The target is ubiquinone biosynthesis protein COQ4 from Bacteroidota.

Target sequence: MKNIRKRIMTYLAHEIALPYFRLMRKGYKFPYTVKQLQRFPDGTVGKELFHFFMNNKLDMLPYYEKHDIKHVVLGYPPTEEGEVSLQCFMLANGRITFPVLFSVMVGLIIMPDKWNVFSKAWKRGRTTHSLKNLDWFGLVPQQLNIVTNKIFQP

Starting minibinder: DDDADRRFLALFKENGFTRRDYRFFTAVARLHYAYLSARFDDFDRDFDEFRVELLRRHAPIYRRSGGGASSLLFLLLYDFADADDAA

Co-folded model of the target and the binder:
């Protein structure tokens, strides 16, 4: 008799606990739609991310939302030059991965006329304290100027 | 399958991409798909859905850049550069 009620209660706790664990794994999925971004107050990262999608006529691509937040926060446009600059910044800031290294190398080879621009982005990333542990999704409700002041403080 | 490929190729051309771009886009899209599906247990796209999303994301930038192989290379590769940082 001891096990049946306890097993039922354990099963019911799992039905409650499973939604909680999905919520606690928040870092795996971006929690906002483009319409929800529109509802953020003016000056927030979320509102500026909405403007980024609208102004550039871009769809939000699943699993790449951090990339788009980086565009907004770091101030690099979604252009060939801007994309290489973004990765140069991140490389110099300490994000050393094969995709970043390859992307920077390709950009340097294909766009030798823009090395001055890329050098500026690299120096900026090198002089910025490490963003390795930054919660990019957690920036969305925050005021962009407060975020950038904190990240780029002298 | 052949029907999905025909529909995608039609959509690809509608967005201003060339047949030469198709081979390159497909190779890069396969790279993205293989990486995301291996990296993330909850990756829930099939390849046909994924490549349509990827196309729609990059088509406006490709058209604005004048439509060269270098433009397509940058757009697809630089999204990939952040894919291992996704979710």
């Amino acid at each position: 008799m001891k096990n049946i009620r306890k097993r039922i209660m354990t099963y019911l706790a799992h039905e409650i606990a499973l939604p909680y664990f999905r919520l606690m794994r928040k870092g795996y999925k971006f929690p906002y739609t483009v319409k929800q971004l529109q509802r953020f107050p003016d000056g927030t990262v979320g509102k500026e991310l909405f403007h980024f999608f609208m102004n550039n006529k871009l769809d939000m691509l699943p699993y790449y939302e951090k990339h788009d937040i980086k565009h907004v926060v770091l101030g690099y446009p979604p252009t060939e030059e801007g994309e290489v600059s973004l990765q140069c910044f991140m490389l110099a800031n300490g994000r050393i991965t094969f995709p970043v290294l390859f992307s920077v190398m390709v950009g340097l080879i294909i766009m030798p006329d823009k090395w001055n621009v890329f050098s500026k982005a690299w120096k900026r990333g090198r002089t910025t304290h490490s963003l390795k542990n930054l919660d990019w999704f957690g920036l969305v409700p925050q005021q962009l100027n407060i975020v950038t002041n904190k990240i780029f403080q002298p | 399958d052949d029907d999905a490929d025909r529909r995608f190729l039609a959509l690809f051309k509608e967005n201003g991409f060339t047949r030469r771009d198709y081979r390159f886009f497909t190779a890069v899209a396969r790279l993205h798909y293989a990486y995301l599906s291996a990296r993330f247990d909850d990756f829930d796209r099939d390849f046909d859905e994924f490549r349509v999303e990827l196309l729609r994301r990059h088509a406006p930038i490709y058209r604005r850049s004048g439509g060269g192989a270098s433009s397509l290379l940058f757009l697809l590769l630089y999204d990939f550069a952040d894919a291992d940082d996704a979710a």

All structures and outcomes here are model predictions, and none has been tested experimentally.

## Variant 1

This variant changes the binder's Ile61 to Tyr, Ala81 to Val and Asp82 to Gln. Predicted verdict: an impaired binder. In helix 4, Asp82 forms salt bridges with target Lys70 and Arg95, which neutral Gln cannot keep, and Val81 loses the backbone hydrogen bond to that arginine. In helix 3, Tyr61 leaves target Leu58 for Pro78 and Thr79. Lost charge pairing is a plausible cost, though the mutations cannot be separated. The starting sequence remains the working design.

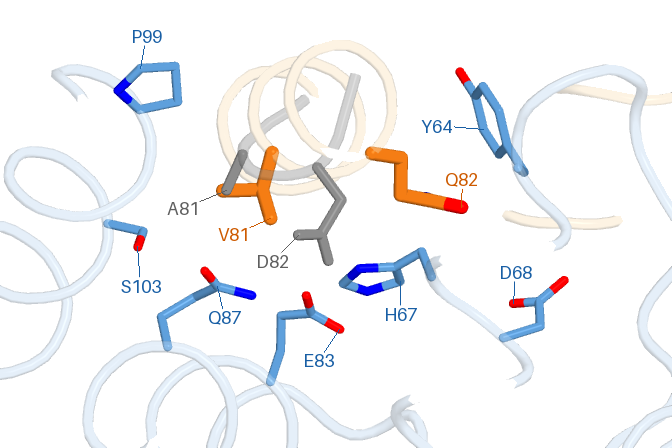
Asp82 to Gln and Ala81 to Val, with old side chains gray, new ones orange, and target residues including His67, Gln87 and Pro99 blue. Only one of the repeated predictions is pictured each time, with dashes for its possible hydrogen bonds; a bond that most other predictions lack is treated as absent in the text.

## Variant 2

Changing Phe40 to Tyr and Arg56 to Lys is predicted to do essentially nothing to binding. In the loop after helix 2, the new tyrosine keeps the ring contact with target Tyr63 and adds contacts with Arg25 and Tyr28. Lys56, like the arginine, only grazes target Asp59. These conservative swaps appear to preserve what matters, and neither is kept.

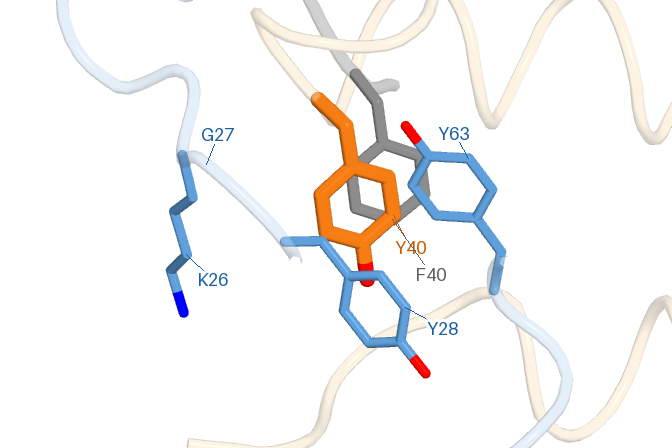
Phe40 to Tyr, with target Lys26, Tyr28 and Tyr63.

## Variant 3

The binder bearing Asp82 to Glu and Ala83 to Leu is predicted to engage the target far more tightly than the working design does. Glu82 keeps the salt bridges to target Lys70 and Arg95 and the hydrogen bond to Gln87, while its longer chain also lies against that lysine. Leu83 touches target Tyr63 as well as Tyr64, where alanine reaches only the latter. Binder Leu54 and Arg57 also close in on target Tyr64. Fuller nonpolar contact with the charge preserved probably explains the gain, and both mutations enter the working design.

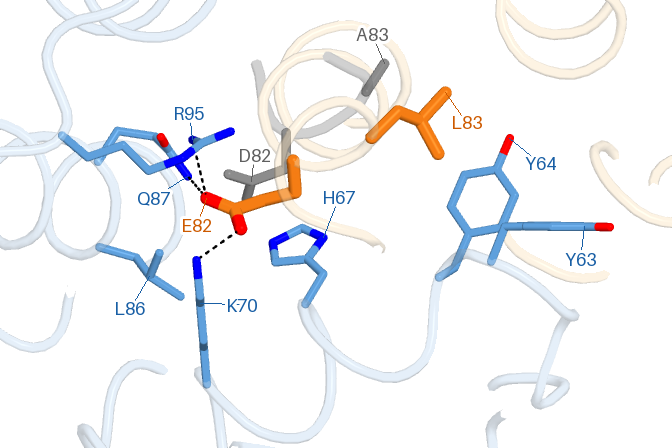
Asp82 to Glu and Ala83 to Leu, with target Tyr63, Tyr64, Lys70 and Arg95.

## Variant 4

With Pro60 to Glu and Asp79 to Arg, predicted binding worsens. In helix 4, Asp79 rests against target Tyr64 and hydrogen-bonds to His67, whereas arginine finds no lasting partner. Glu60, in helix 3, trades proline's contact with target Lys57 for Leu58. A long, positive side chain may fit poorly where the short acid sits. Both mutations are dropped.

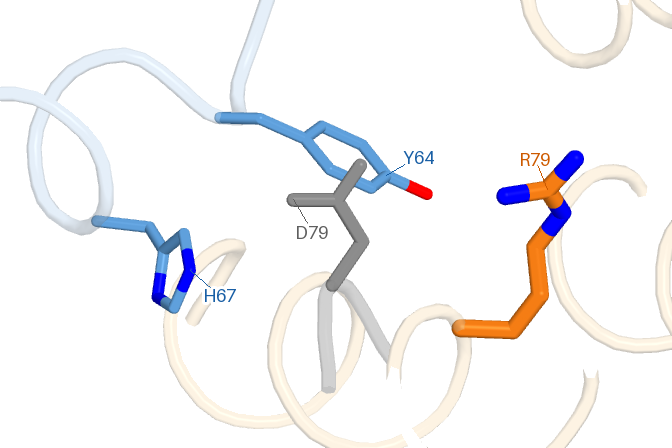
Asp79 to Arg, with target Tyr64 and His67.

## Variant 5

What Ala38 to Arg and Asp41 to Gly produce, in the model, is weaker binding. Ala38, in helix 2, touches target Phe21, while loop residue Asp41 forms a salt bridge with target Arg25 and a backbone hydrogen bond with Lys26. Neither replacement holds on to the target. Glycine removes the charge and may also loosen the loop. The working design is unchanged.

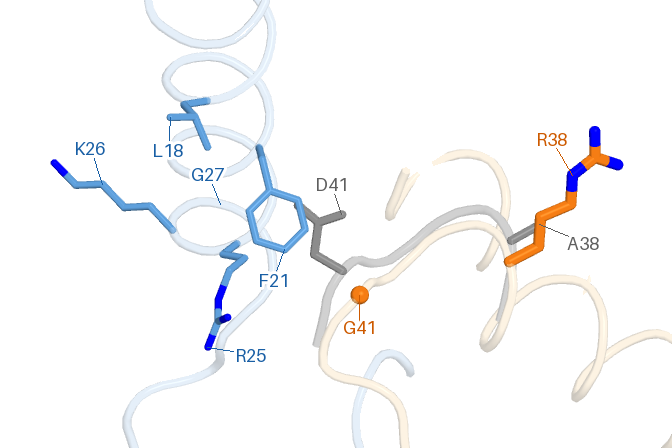
Ala38 to Arg and Asp41 to Gly, with target Phe21, Arg25 and Lys26.

## Variant 6

For Ser37 to Glu, Phe40 to Tyr and Glu82 to Ile, the expected effect on affinity is detrimental. Isoleucine lies against target Tyr64 and His67 but gives up glutamate's bonds to Lys70, Arg95 and Gln87. Glu37 keeps serine's backbone bond to target Arg25, and Tyr40 was tolerated in variant 2. Suspicion therefore falls on removing the acid at 82, as in variant 1, although binder His32 also loses its hold on target Tyr64. Nothing is carried forward.

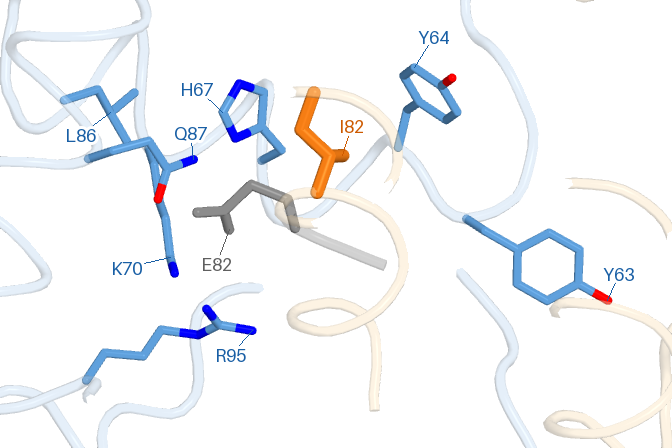
Glu82 to Ile, with target His67, Lys70, Gln87 and Arg95.

## Variant 7

This variant changes Asp42 to Asn and Arg57 to Tyr. Predicted verdict: a severely impaired binder. From helix 3, Arg57 lies across target Leu61 and Tyr64, hydrogen-bonds to the Asp59 backbone and forms a salt bridge with Asp68. Tyrosine still reaches Asp68, but with an uncharged hydrogen bond, and loses the backbone bond. Asn42 stays bonded to target Tyr28 and Tyr63, so the arginine looks like the greater loss. The variant is set aside.

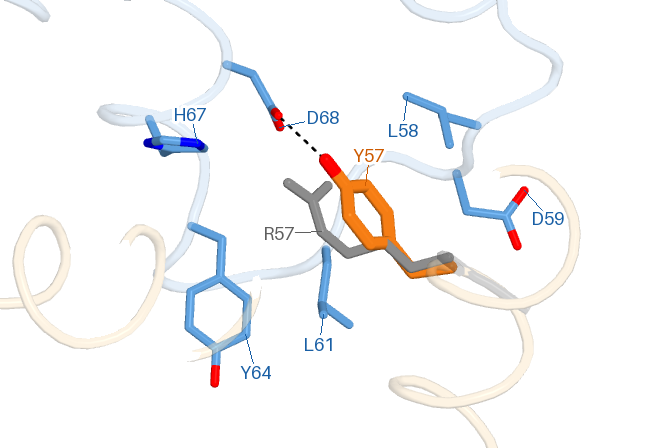
Arg57 to Tyr, with target Asp59, Leu61, Tyr64 and Asp68.

## Variant 8

Changing Arg39 to Lys, Arg57 to Phe and Leu77 to Arg is predicted to reduce binding sharply. Phe57 touches target Leu58 and Leu61 but makes none of arginine's polar bonds. In helix 4, Leu77 sits against target Phe102, Ser103 and Val106; Arg77 abandons this largely nonpolar patch to pair with Asp68 and Glu83, and the binder docks differently. Lys39 moves from target Met24 and Lys26 to Arg25. The new salt bridges apparently cannot replace the lost anchors, and the working design stands.

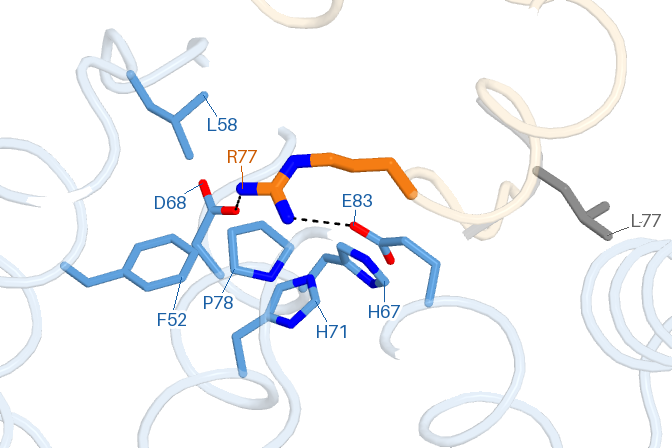
Leu77 to Arg, with the old binder laid onto the new pose, and target His67, Asp68 and Glu83.

## Variant 9

The binder bearing Ala38 to Arg, Ser70 to Arg and Leu72 to Gln is predicted to engage the target more tightly than the working design does. In helix 4, Ser70 only brushes target Glu80, whereas arginine is long enough to form a salt bridge with it and to hydrogen-bond to the Ile110 backbone. Arg38 again loses target Phe21, and position 72 makes no stable contact before or after. The binder also resettles, bringing its Phe80 against target Phe102. Arg70 is the likeliest contributor, though it is not tested alone. All three mutations join the working design.

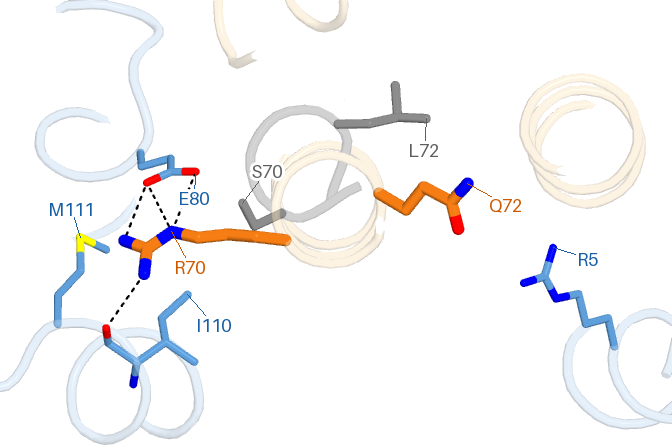
Ser70 to Arg and Leu72 to Gln, with target Glu80, Ile110 and Met111.

## Variant 10

With Pro60 to Ser, Ile61 to Tyr and Arg64 to Asp, all in helix 3, predicted binding worsens. Ser60 keeps proline's contact with target Lys57 and adds hydrogen bonds to the backbone there and at Asn56. However, Tyr61 leaves target Leu58 and scarcely reaches Glu80, while Asp64 loses arginine's bond to the target Asn56 backbone. These losses seem to outweigh the gain, and none of the mutations is retained.

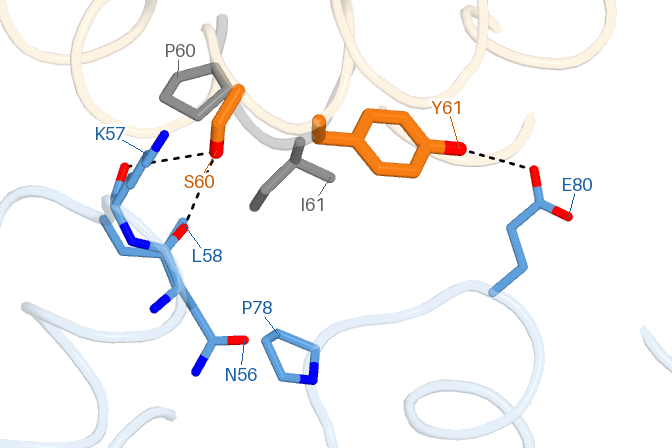
Ile61 to Tyr and Pro60 to Ser, with target Asn56, Lys57, Leu58 and Glu80.

## Variant 11

What Leu77 to Ala, Tyr78 to Phe and Asp84 to Glu produce, in the model, is much weaker binding. Ala77 keeps leucine's target neighbors, Phe102, Ser103 and Val106, but offers them less surface. Phe78 stays against target Glu83 while losing His67 and Pro78. Glu84 preserves aspartate's salt bridge to target Arg95 and hydrogen bond to Thr97. Thinner packing along helix 4 may contribute, but no single cause is established. The working design stays.

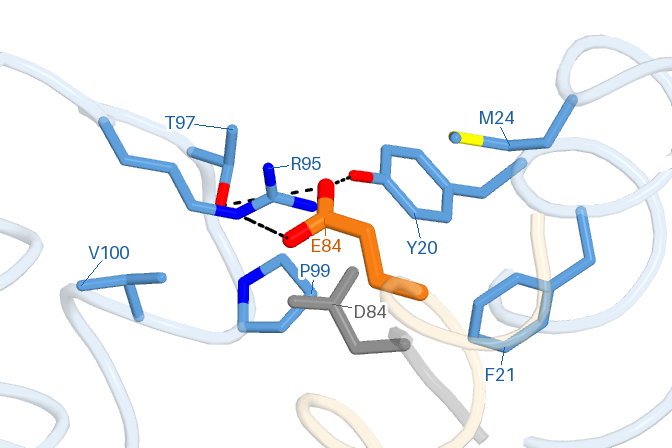
Asp84 to Glu, with target Arg95, Thr97 and Pro99.

## Variant 12

For Ile61 to Tyr, Tyr78 to Phe and Ala87 to Leu, the expected effect on affinity is strongly detrimental. Tyr61 again leaves target Leu58, this time for Thr79 and Glu80. Phe78 slides from target His67 and Pro78 toward Glu80 and Val84, and the binder changes position. The terminal residue 87 stays clear of the target in either form. The ring at 61 may be too bulky for isoleucine's place. These mutations are discarded.

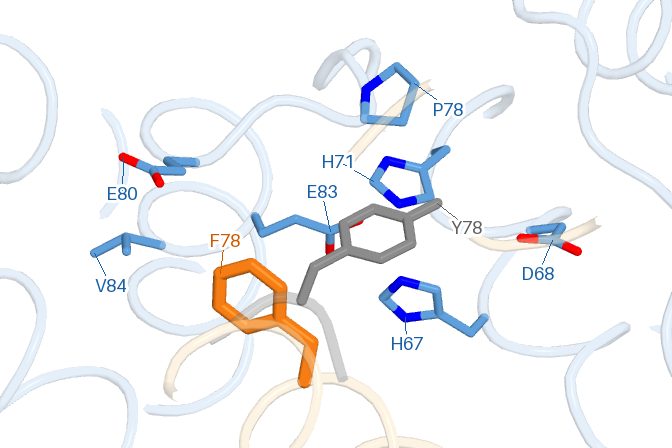
Tyr78 to Phe, with target His67, Pro78, Glu80, Glu83 and Val84.

## Variant 13

This variant changes Ile61 to Tyr and Ala87 to Leu. Predicted verdict: a severely impaired binder. Tyr61 trades target Leu58 for Pro78 and Thr79, while Leu87 gains a backbone bond to target Lys66. Because Tyr78 is intact here, its mutation is not needed for a large drop like that in variant 12. Every Tyr61 variant loses this residue's contact with target Leu58 and fares worse, which implicates the tyrosine without isolating it. Neither mutation is kept.

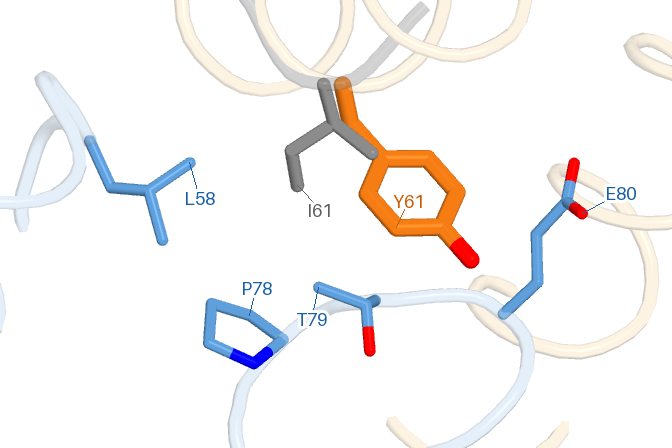
Ile61 to Tyr, with target Leu58, Pro78 and Thr79.

## Variant 14

Changing Ala69 to Ile and Asp84 to Glu is predicted to reduce binding greatly. Position 69, in helix 4, has no stable target contact either way, and Glu84 retains aspartate's interactions with target Arg95, Thr97 and Pro99. Binder Pro60 and Leu77 slip from target Lys57 and Phe102, respectively, but the contacts do not explain so large a drop. Together with variant 11, this casts suspicion on the longer acid. The working design is unchanged.

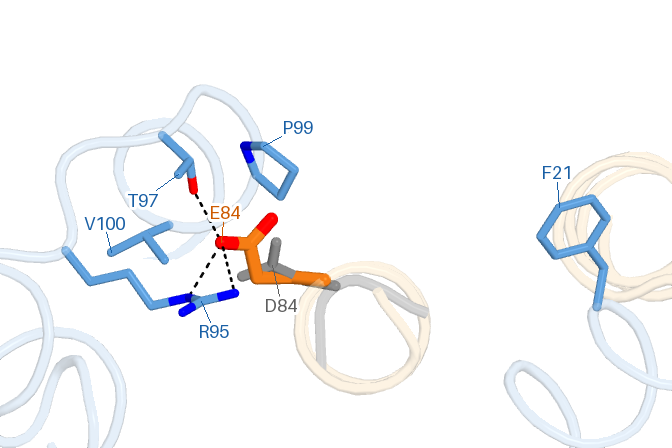
Asp84 to Glu, with target Phe21, Arg95, Thr97 and Pro99.

## Variant 15

The binder bearing Arg38 to Phe, Phe40 to Arg and Phe74 to Tyr is predicted to engage the target far less tightly than the working design does. Phe38 gains contact with target Ala13 and Ala17. Arg40 still touches target Tyr63, but neighboring binder Asp42 loses its bonds to that tyrosine and to Lys29. In helix 4, Tyr74 keeps target Glu80 but exchanges Thr79 and Glu83 for Ile110. A disturbed loop or a displaced ring at 74 could be responsible. The variant is not adopted.

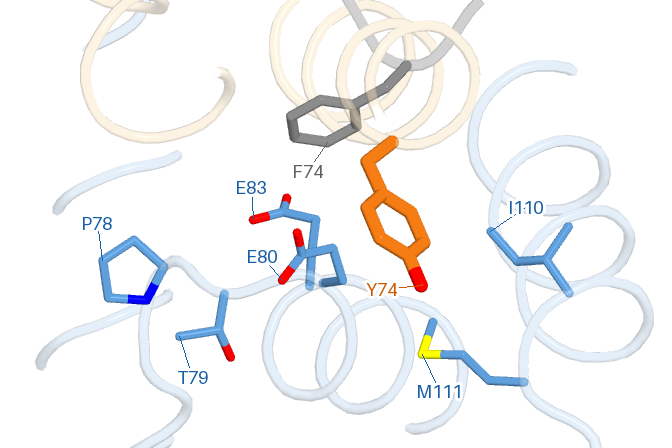
Phe74 to Tyr, with target Thr79, Glu80, Glu83 and Ile110.

## The resulting design

The best design is variant 9, which carries Ala38 to Arg, Ser70 to Arg, Leu72 to Gln, Asp82 to Glu and Ala83 to Leu. It is predicted to bind far better than the starting sequence, with a confidently modelled interface.

Final sequence: DDDADRRFLALFKENGFTRRDYRFFTAVARLHYAYLSRRFDDFDRDFDEFRVELLRRHAPIYRRSGGGARSQLFLLLYDFAELDDAA

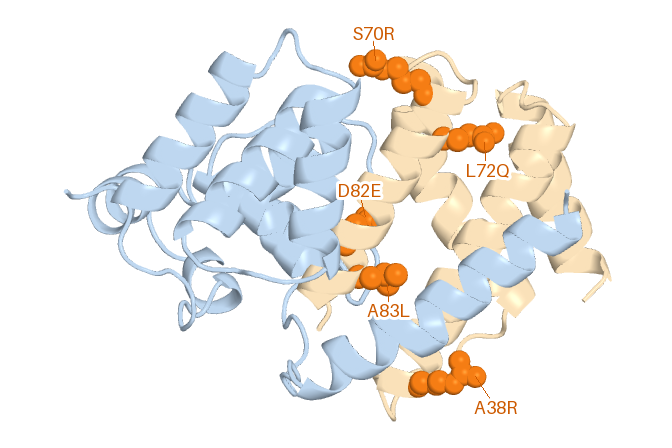
The final complex, with the target pale blue, the binder pale orange and side chains that differ from the start as orange spheres.

## What the target wants

The predictions favor a binder that surrounds target Tyr63 and Tyr64, here using His32, Leu36, Phe40, Asp42, Phe43 and Leu54, with either Phe or Tyr tolerated at 40. In helix 3, they favor Arg57 pairing with target Asp68 and Ile61 against target Leu58. Helix 4 supplies nonpolar side chains at 73, 77 and 80 for the target's Pro99, Phe102, Val106 and Ile110, and the rings of Phe74 and Tyr78 beside target Glu83.

Complementary charges complete the modelled interface: binder Arg70 with target Glu80, Asp84 with target Arg95, and Asp85 with target Lys70. Glu82 and Leu83 are favored as a pair, although in the final pose Glu82 lies against target Tyr64 and His67 without its earlier salt bridges, and Leu83 is no longer among the contacts.

The predictions argue against aromatic replacements at 57 and 61, shrinking or charging Leu77, removing the acids at 41, 79 or 82, and even the modest swaps Tyr78 to Phe and Asp84 to Glu. Each was tried only alongside other mutations, so these cautions are inferences, best supported where the pattern repeats, as at 57 and 61.